# Design review of a nanobody against a SKI/SNO/DAC domain-containing protein

The starting design was a 121-residue nanobody modelled against a SKI/SNO/DAC domain-containing protein from Bilateria. All structures and binding effects described here were computed, and none was measured.

Target sequence: MQAPIMHPSASSSNHVQLIEYRGAQVAAFNVEGRGALICLPQAFELFLKHFVGGLHTVYTKLKRLEIQPVVCNVEQVRILRGLGAIQPGVNRCKLIAPREFDILYADCTTSR

Starting nanobody: QWQLVESGGGLVQAGGSLRLSCTASGFTISPYVMGWYRQTAGNEREWVAFIGTNGIIIYADSVEGRFTISRDNAKNTVYLQMNSLKPEDTAVYYCAAGNLFGGYRSVFQYWGQGTPVTVSS

Folding the sequences together gives this model.
């Protein structure tokens, strides 16, 4: 009798991957039921910092867009900090789907 | 002037091993994420392995279990030990230094010139 198939430790471990997104390598974690989610502070720094003032503005926009990012656990934050995906002073980090970031990006850049 | 210089590439039979080295001059690697990329003709560079400032390591799925990245900050050098080599590993291997939140145009700020690796069947 075979035990139920469990996901590799990726869903409950520090399995980080880098994905190609908008011409850059962006840190991501698989989140059960959500797929691969990218590091929002990294994506902000790479793609949005010249269009909006800071992550506070990003979170306000996400709320209006009805997008709920996923909060990183402590280990995920440690991994992201060690990879340089977030700045040293960042204590909390959220993850977002690439498609959700695309929506945010369009909202931040529609004035053109 | 700043450089990353790769060495250790060459011709090897499938199943063999190579150890690549990458030494920085003109800057210190300790505050940077270090990484290896590879590129085949006509394709974009693909990442192979990264090693962070706190020892976090990640590998591309295609090389995990076969390749080992390490760094020696005192020697200003990063290494890639490549075991169980396959013809598909044939590429030019580039060393890179930077951080993932780098400038608008690039995640990595410093790149080496590359060292060719050929794996014959």
């Amino acid at each position: 009798m075979q035990a139920p198939i469990m996901h590799p430790s990726a869903s409950s471990s520090n399995h980080v991957q880098l994905i190609e997104y908008r011409g850059a390598q962006v840190a991501a974690f698989n989140v059960e039921g959500r797929g691969a989610l990218i590091c929002l502070p990294q994506a902000f720094e790479l793609f949005l910092k010249h269009f909006v003032g800071g992550l506070h503005t990003v979170y306000t926009k996400l709320k209006r867009l009805e997008i709920q990012p996923v909060v990183c656990n402590v280990e995920q934050v440690r991994i992201l900090r060690g990879l340089g995906a977030i700045q040293p002073g960042v204590n909390r980090c959220k993850l977002i789907a690439p498609r959700e970031f695309d929506i945010l990006y369009a909202d931040c850049t529609t004035s053109r | 002037q700043w450089q990353l210089v790769e060495s250790g590439g060459g011709l090897v039979q499938a199943g063999g091993s190579l150890r690549l080295s990458c030494t920085a001059s003109g800057f210190t690697i300790s505050p940077y994420v270090m990484g290896w990329y590879r590129q085949t003709a006509g394709n974009e560079r693909e990442w192979v392995a990264f090693i962070g400032t706190n020892g976090i390591i990640i590998y591309a799925d295609s090389v995990e279990g076969r390749f080992t990245i390490s760094r020696d900050n005192a020697k200003n050098t990063v290494y890639l030990q490549m075991n169980s080599l396959k013809p598909e590993d044939t590429a030019v291997y580039y060393c890179a230094a930077g951080n993932l939140f780098g400038g608008y145009r690039s995640v990595f700020q410093y790149w080496g010139q590359g060292t060719p690796v050929t794996v014959s069947s």

Residues are numbered sequentially along each chain, not by an antibody scheme.

The nanobody sat over the end of a target helix, spanning Arg78 to Leu83, and the loop that follows it. In CDR2, Thr53 and Asn54 hydrogen-bonded to the backbone of target Gly82 and Arg78, respectively. Binder Val33, Trp47, Phe50, Ile56 and Ile58 covered a hydrophobic patch formed by target Val16, Leu18, Ile79 and Leu83. In CDR3, Leu100 and Phe101 lay along the target loop from Gly84 to Gln87 and reached target Gln42 and Glu45 on another helix.

Each mutant was made from, and compared with, the best design up to that point, called the reference.

## The helix end at target Gly82 and Leu83

Val33Tyr/Leu100His was predicted to diminish binding. Both original side chains had rested against target Leu83, and the mutant could not be placed reliably on the target. Larger or more polar rings may suit this aliphatic surface poorly, but neither replacement can be blamed individually.

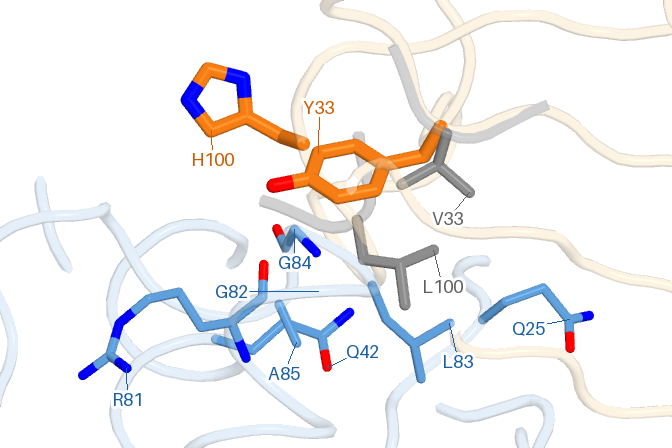
Val33Tyr/Leu100His laid onto the reference pose near target Gln42, Leu83 and Gly84, with old side chains in gray, new ones in orange and target residues in blue. Dashes in these pictures mark polar contacts in a single prediction; only those that persist from model to model count as bonds in the text.

The Ile56Leu/Tyr104Ile mutant was less likely to bind, by the model. Binder Ile56 had lain against target Ile79 and Leu83, whereas Tyr104 only grazed target Leu46. No dependable pose emerged. Altered branching at position 56 may have spoiled the fit, although the pairing leaves the cause open.

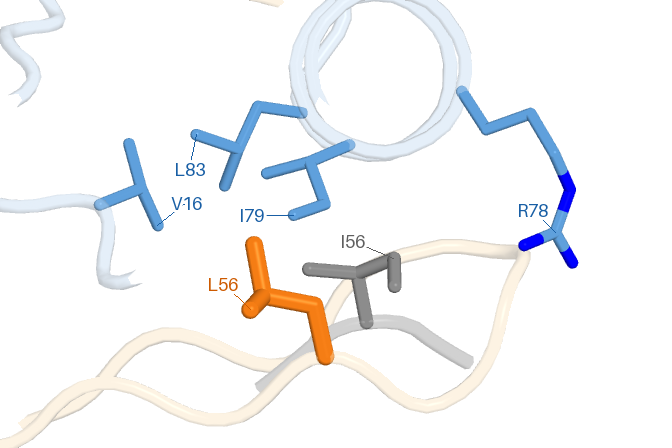
Ile56Leu beside target Val16, Arg78, Ile79 and Leu83.

Gly52Tyr/Ile56Val was predicted to destabilize the complex severely. Binder Gly52 had been just within reach of target Gly82, and the mutant had no well-defined binding mode. A tyrosine could crowd the helix end, while the shorter valine could give up contact with target Ile79 and Leu83.

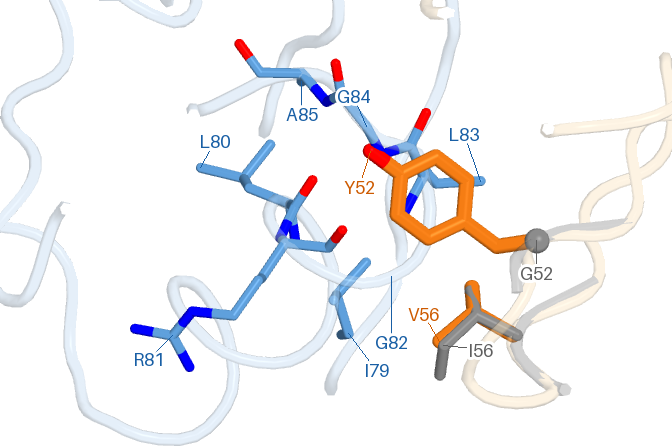
Gly52Tyr/Ile56Val superimposed on the reference pose, with target Ile79 through Ala85.

Leu100Met was predicted to be neutral and was not kept. The leucine had contacted target Leu83 and Ala85, with its backbone hydrogen-bonded to target Gln42 and Gly84. Methionine retained only Leu83 but also reached target Leu18, so new hydrophobic contact may have offset the losses.

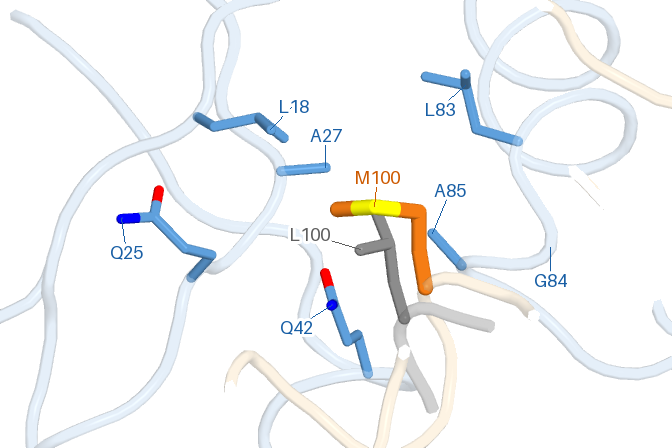
Leu100Met among target Leu18, Gln42, Leu83, Gly84 and Ala85.

A strongly deleterious effect was predicted for Asn54Lys. The asparagine had hydrogen-bonded to the backbone of target Arg78 and leaned on Gly82, and with lysine the model found no convincing placement. A short amide probably suits this backbone site better than a long, positive side chain beside an arginine.

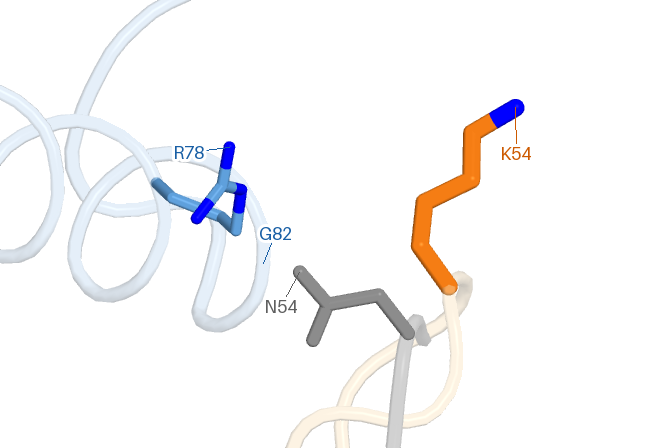
Asn54Lys next to target Arg78 and Gly82.

By the model, Gly52Asn made the nanobody far less likely to bind. Glycine's light touch on target Gly82 gave way to an uncertain pose. Together with the earlier tyrosine mutant, this suggests that binder position 52 has little room for a side chain, or that CDR2 needs glycine's backbone freedom.

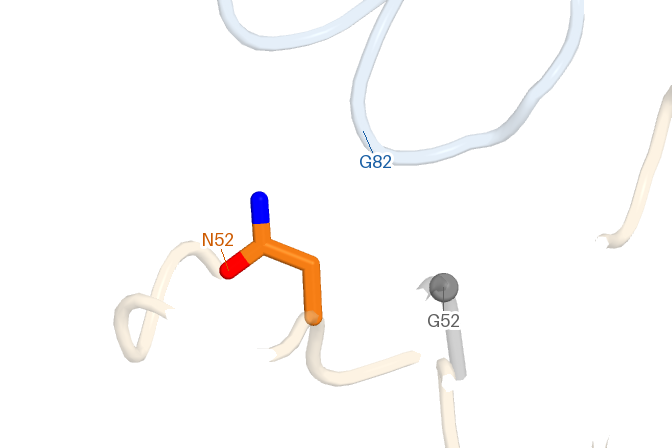
Gly52Asn with target Gly82.

## CDR3 beside target Gly84

Asn99Tyr left predicted binding about the same, and the reference stood. The asparagine had only brushed target Gly84, and the tyrosine was similarly marginal against target Leu83 and Gly84. The ring apparently added bulk without burying much useful surface.

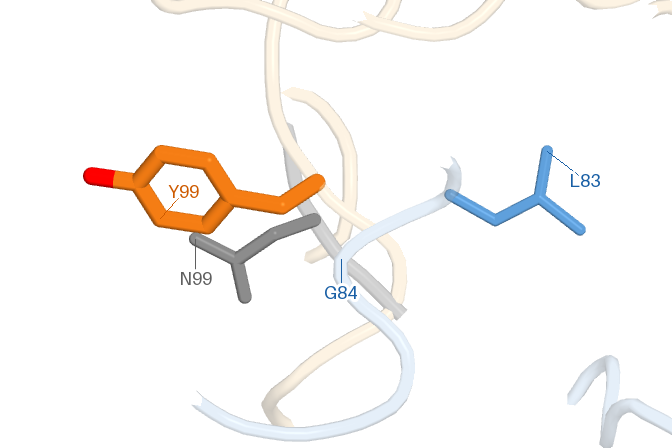
Asn99Tyr near target Leu83 and Gly84.

Leu100Tyr was also predicted to be neutral and was set aside. Tyrosine lay against target Gly84, giving up the leucine's contacts with target Leu83 and Ala85 and its backbone hydrogen bonds. The contacts do not explain why those losses cost so little.

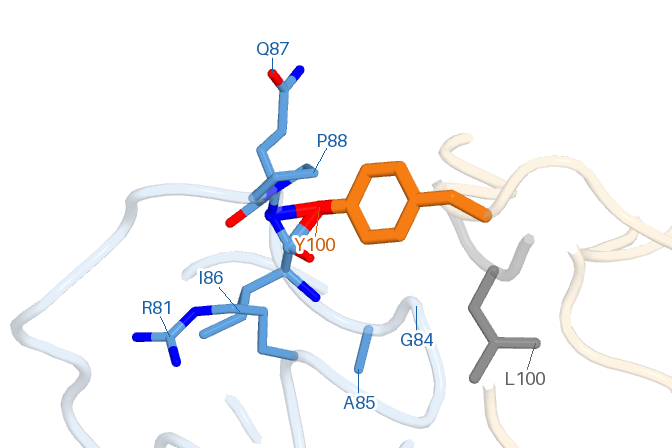
Leu100Tyr, with the old binder laid onto the new pose, near target Arg81 and Gly84 through Pro88.

## The hydrophobic patch around target Leu18 and Leu83

Ile58Val/Tyr104Arg was predicted to boost binding and became the reference. Binder Val58 kept the isoleucine's contacts with target Val16 and Leu83 but lost Leu18. Arg104 had no persistent partner, where the tyrosine had skimmed target Leu46, and binder Phe101 lost its backbone hydrogen bond to target Gly84. These changes do not account for the gain, and the credit cannot be divided between the replacements.

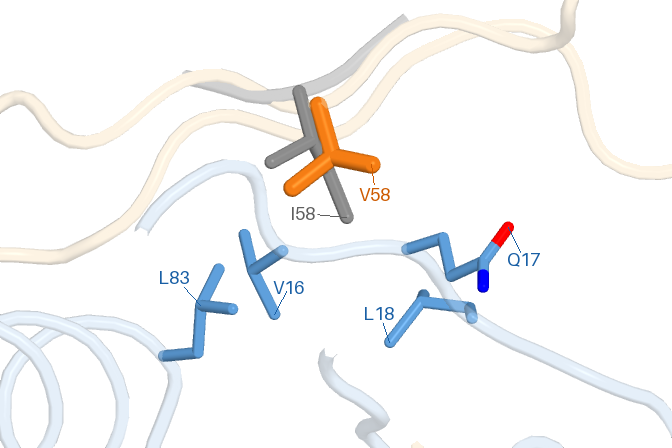
Ile58Val facing target Val16, Gln17, Leu18 and Leu83.

On this background, Ile56Met was predicted to be deleterious. Isoleucine had bridged target Ile79 and Leu83, but methionine held only Ile79. The branched, less flexible isoleucine seems to fit this helix face better, which agrees with the earlier double mutants carrying leucine or valine here.

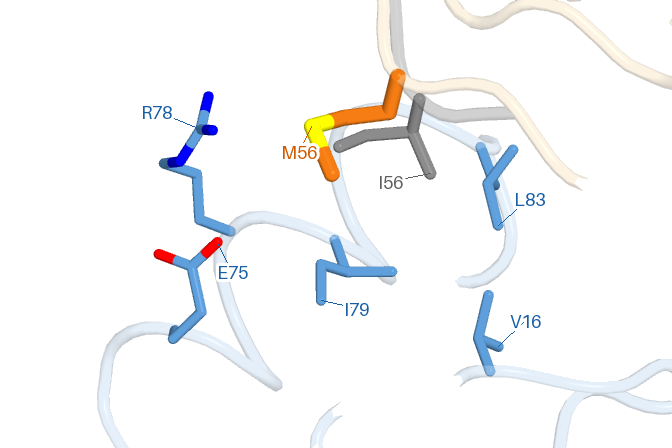
Ile56Met with target Val16, Glu75, Arg78, Ile79 and Leu83.

The model predicted that Leu100Phe would destabilize the complex. The ring kept the leucine's contacts in this reference, target Leu83, Gly84 and Ala85, and added Leu18. CDR2 loosened, however: Thr53 lost a hydrogen bond to target Gly82, Asn54 lost its contact with the same glycine, and Ile56 came away from target Leu83. Accommodating the ring may have cost more across the interface than it gained locally.

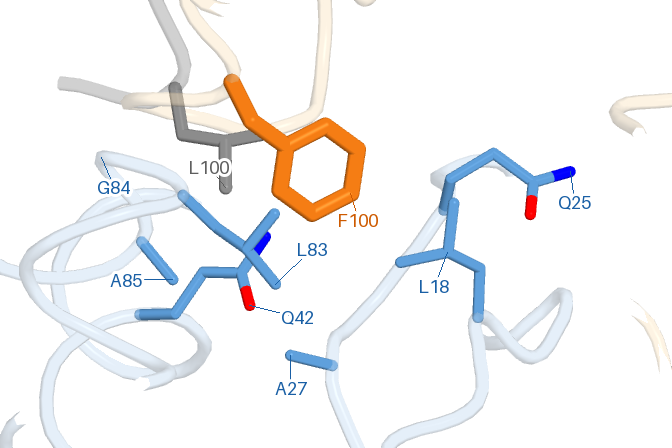
Leu100Phe amid target Leu18, Leu83, Gly84 and Ala85.

## The target backbone from Gly82 to Gln87

Phe101Thr was predicted to diminish binding. The phenylalanine had contacted target Gln42, Glu45 and Gly84. Threonine hydrogen-bonded to the Gly84 backbone and touched target Ala85, but no longer reached Gln42 or Glu45. Elsewhere, binder Trp47 gained contact with target Gln25 and binder Asn54 lost target Gly82. The new hydrogen bonds apparently did not repay the lost packing.

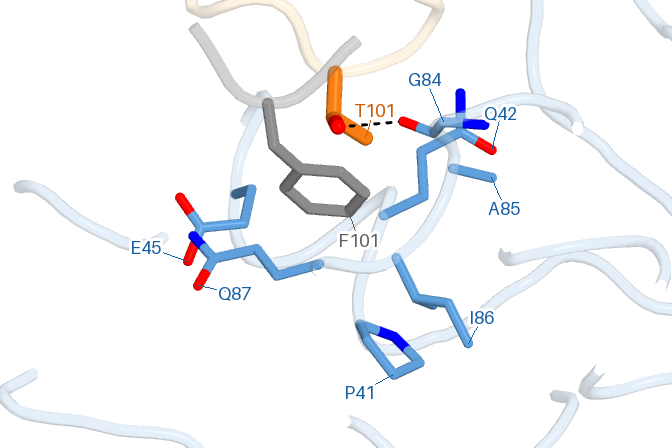
Phe101Thr with target Gln42, Glu45, Gly84 and Ala85.

With Thr53Asn, the nanobody was less likely to bind, by the model. Threonine had held the backbone of target Gly82 through both its main chain and its side chain, whereas asparagine hardly met that residue. Binder Leu100 gained a backbone hydrogen bond to target Gly84, and Phe101 reached target Pro88, but these seemingly could not replace the CDR2 anchor.

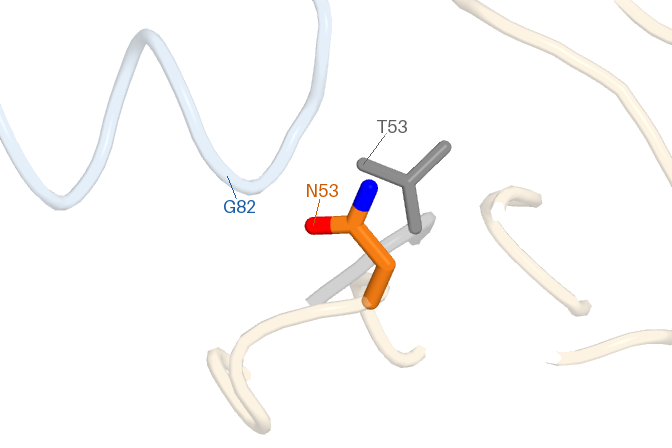
Thr53Asn beside target Gly82.

Phe101Leu was predicted to stabilize the complex and was carried forward. Leucine kept target Gln42 and Glu45 and exchanged Gly84 for Ala85, Ile86 and Gln87. Binder Trp47 gained packing and a hydrogen bond with target Gln25, and Asn99 settled against target Gly84, although Asn54 lost contact with target Gly82. A medium-sized aliphatic side chain may nestle between the helix and the loop more easily than a rigid ring.

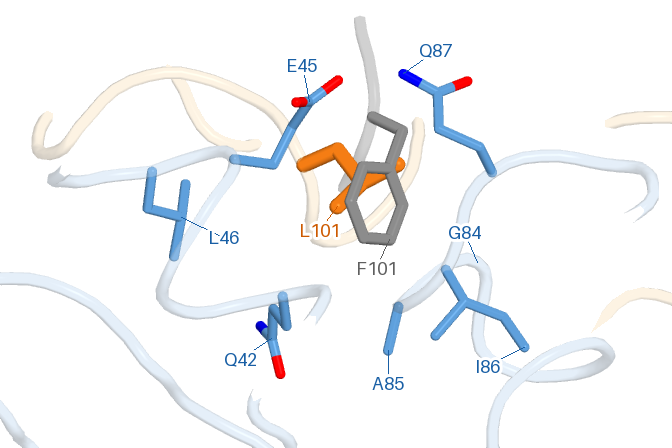
Phe101Leu with target Gln42, Glu45 and Ala85 through Gln87.

## Both flanks of the site, from target Val16 to Leu46

Val58Leu/Gly102Ile was predicted to be highly deleterious. Binder Val58 contacted target Leu18 and Leu83 in this reference, and leucine shifted to Val16 and Leu18. Gly102 had been at the edge of target Leu46, while isoleucine found no lasting contact. Losing Leu83, restricting the CDR3 backbone, or both could be responsible.

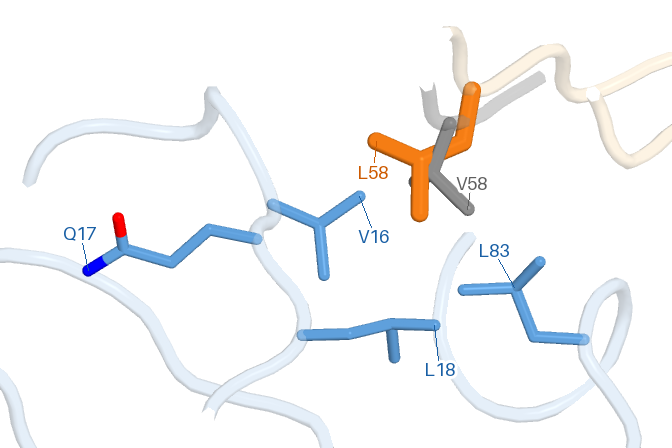
Val58Leu alongside target Val16, Gln17, Leu18 and Leu83.

Predicted binding diminished sharply with Leu101His. Histidine retained target Glu45, Ala85, Ile86 and Gln87 and added a backbone hydrogen bond to target Gly84, but it lost Gln42. Binder Val58 also parted from target Leu18. The flat, polar ring may be a poor match for the space that leucine filled.

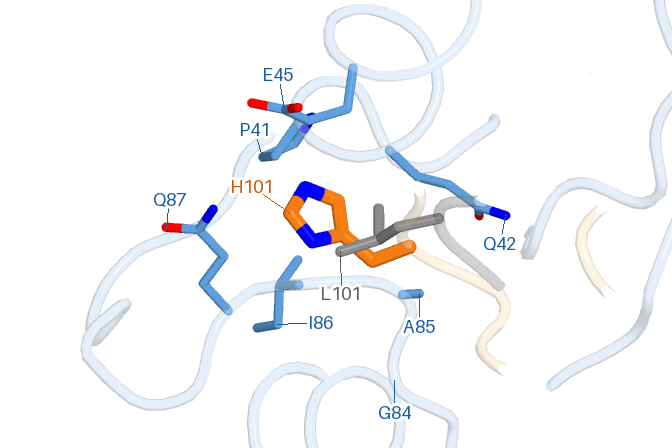
Leu101His near target Gln42, Glu45 and Gly84 through Gln87.

Leu100Ser was predicted to destabilize the complex greatly. The leucine had rested on target Leu83 and Ala85 and made backbone hydrogen bonds to target Gln42 and Gly84, while serine simply lay against Gly84. The pose shifted: binder Leu101 left target Gln42, reached Leu18 and hydrogen-bonded to Gly84, and binder Val58 and Asn99 lost target Leu83 and Gly84, respectively. Since methionine and tyrosine were tolerated on the starting background, serine may be too small to hold CDR3 in place.

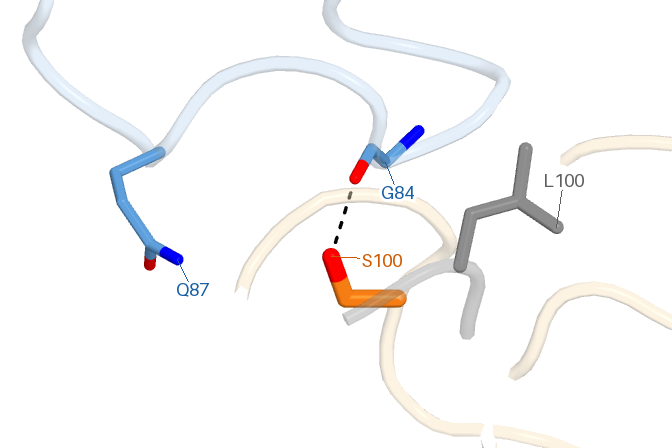
Leu100Ser, with the old binder superimposed on the new pose, beside target Gly84 and Gln87.

## The CDR3 loop and its surroundings

Val107Gly was predicted to be beneficial, and this mutant became the reference. Neither residue made sustained contact with the target, but binder Leu100 gained contact with target Leu18. The effect was presumably indirect, with glycine perhaps letting CDR3 settle into a better-fitting shape.

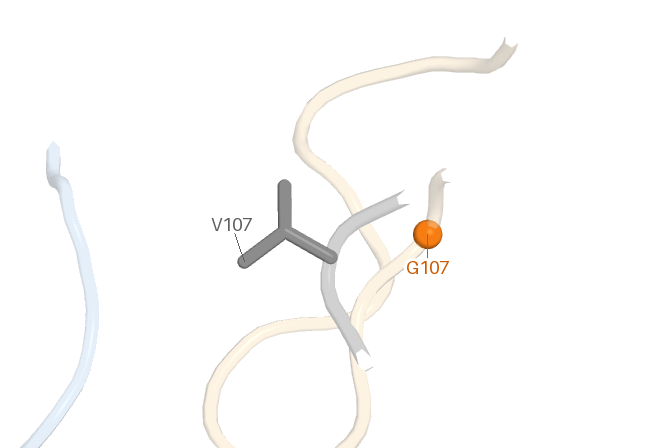
Val107Gly in the binder, with no target residue near enough to be drawn.

The Leu101Val mutant was much less likely to bind, by the model. Valine kept target Gln42, Glu45 and Ala85 and formed a backbone hydrogen bond to Gly84, but fell short of Ile86 and Gln87. Binder Trp47 lost its hold on target Gln25, and Thr53 lost its main-chain hydrogen bond to target Gly82, though Ile56 gained contact with that glycine. Valine appears too short to span the site without disturbing other contacts.

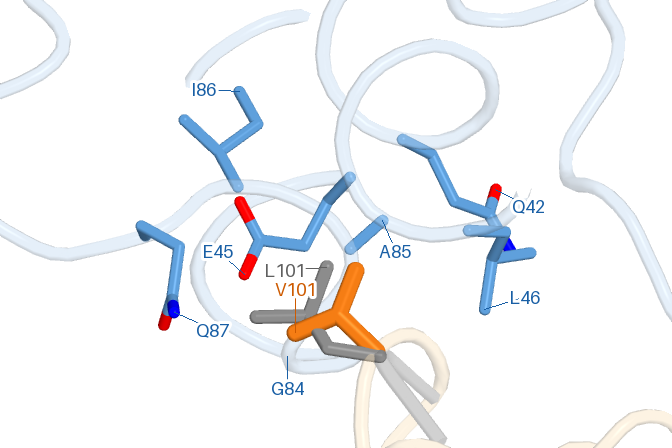
Leu101Val with target Gln42, Glu45, Ala85, Ile86 and Gln87.

## The whole interface

The best design carried Ile58Val/Phe101Leu/Tyr104Arg/Val107Gly. By the model, it was far more likely to bind than the starting nanobody, and its interface was predicted with confidence.

Final nanobody: QWQLVESGGGLVQAGGSLRLSCTASGFTISPYVMGWYRQTAGNEREWVAFIGTNGIIVYADSVEGRFTISRDNAKNTVYLQMNSLKPEDTAVYYCAAGNLLGGRRSGFQYWGQGTPVTVSS

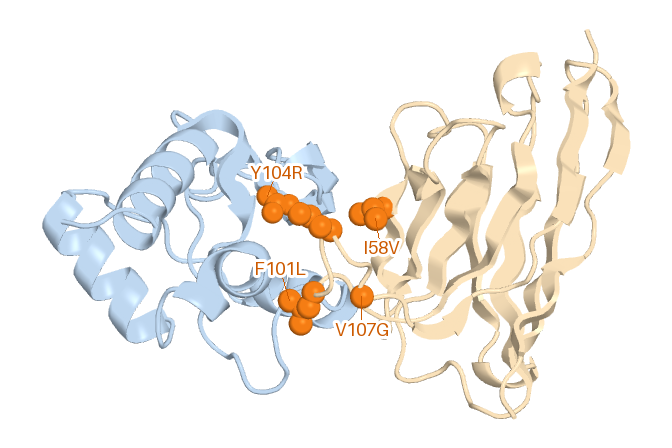
The whole final complex, with the target in pale blue, the binder in pale orange and the side chains that differ from the start as orange spheres.

The predictions favor hydrophobic cover over target Val16, Leu18, Ile79 and Leu83, supplied here by binder Val33, Trp47, Phe50, Ile56, Val58 and Leu100. Isoleucine was the best residue tried at position 56. Valine at 58 was favored together with Arg104, so its own contribution is unknown. Nothing tried at position 100 surpassed leucine: methionine and tyrosine were neutral, while phenylalanine and especially serine were deleterious on later backgrounds.

At the helix end, they favor a compact CDR2, with Gly52 left bare and the short polar side chains of Thr53 and Asn54 bonding to the target backbone. Larger residues at these positions are best avoided.

In CDR3, they favor glycine at position 107, away from the interface, and leucine at 101, spanning from target Gln42 and Glu45 to Ile86 and Gln87. Shorter, polar and aromatic residues all fared worse at 101. Threonine, histidine and valine did so despite gaining a backbone hydrogen bond to target Gly84, so the predictions favor preserving side-chain fit there over pursuing that bond.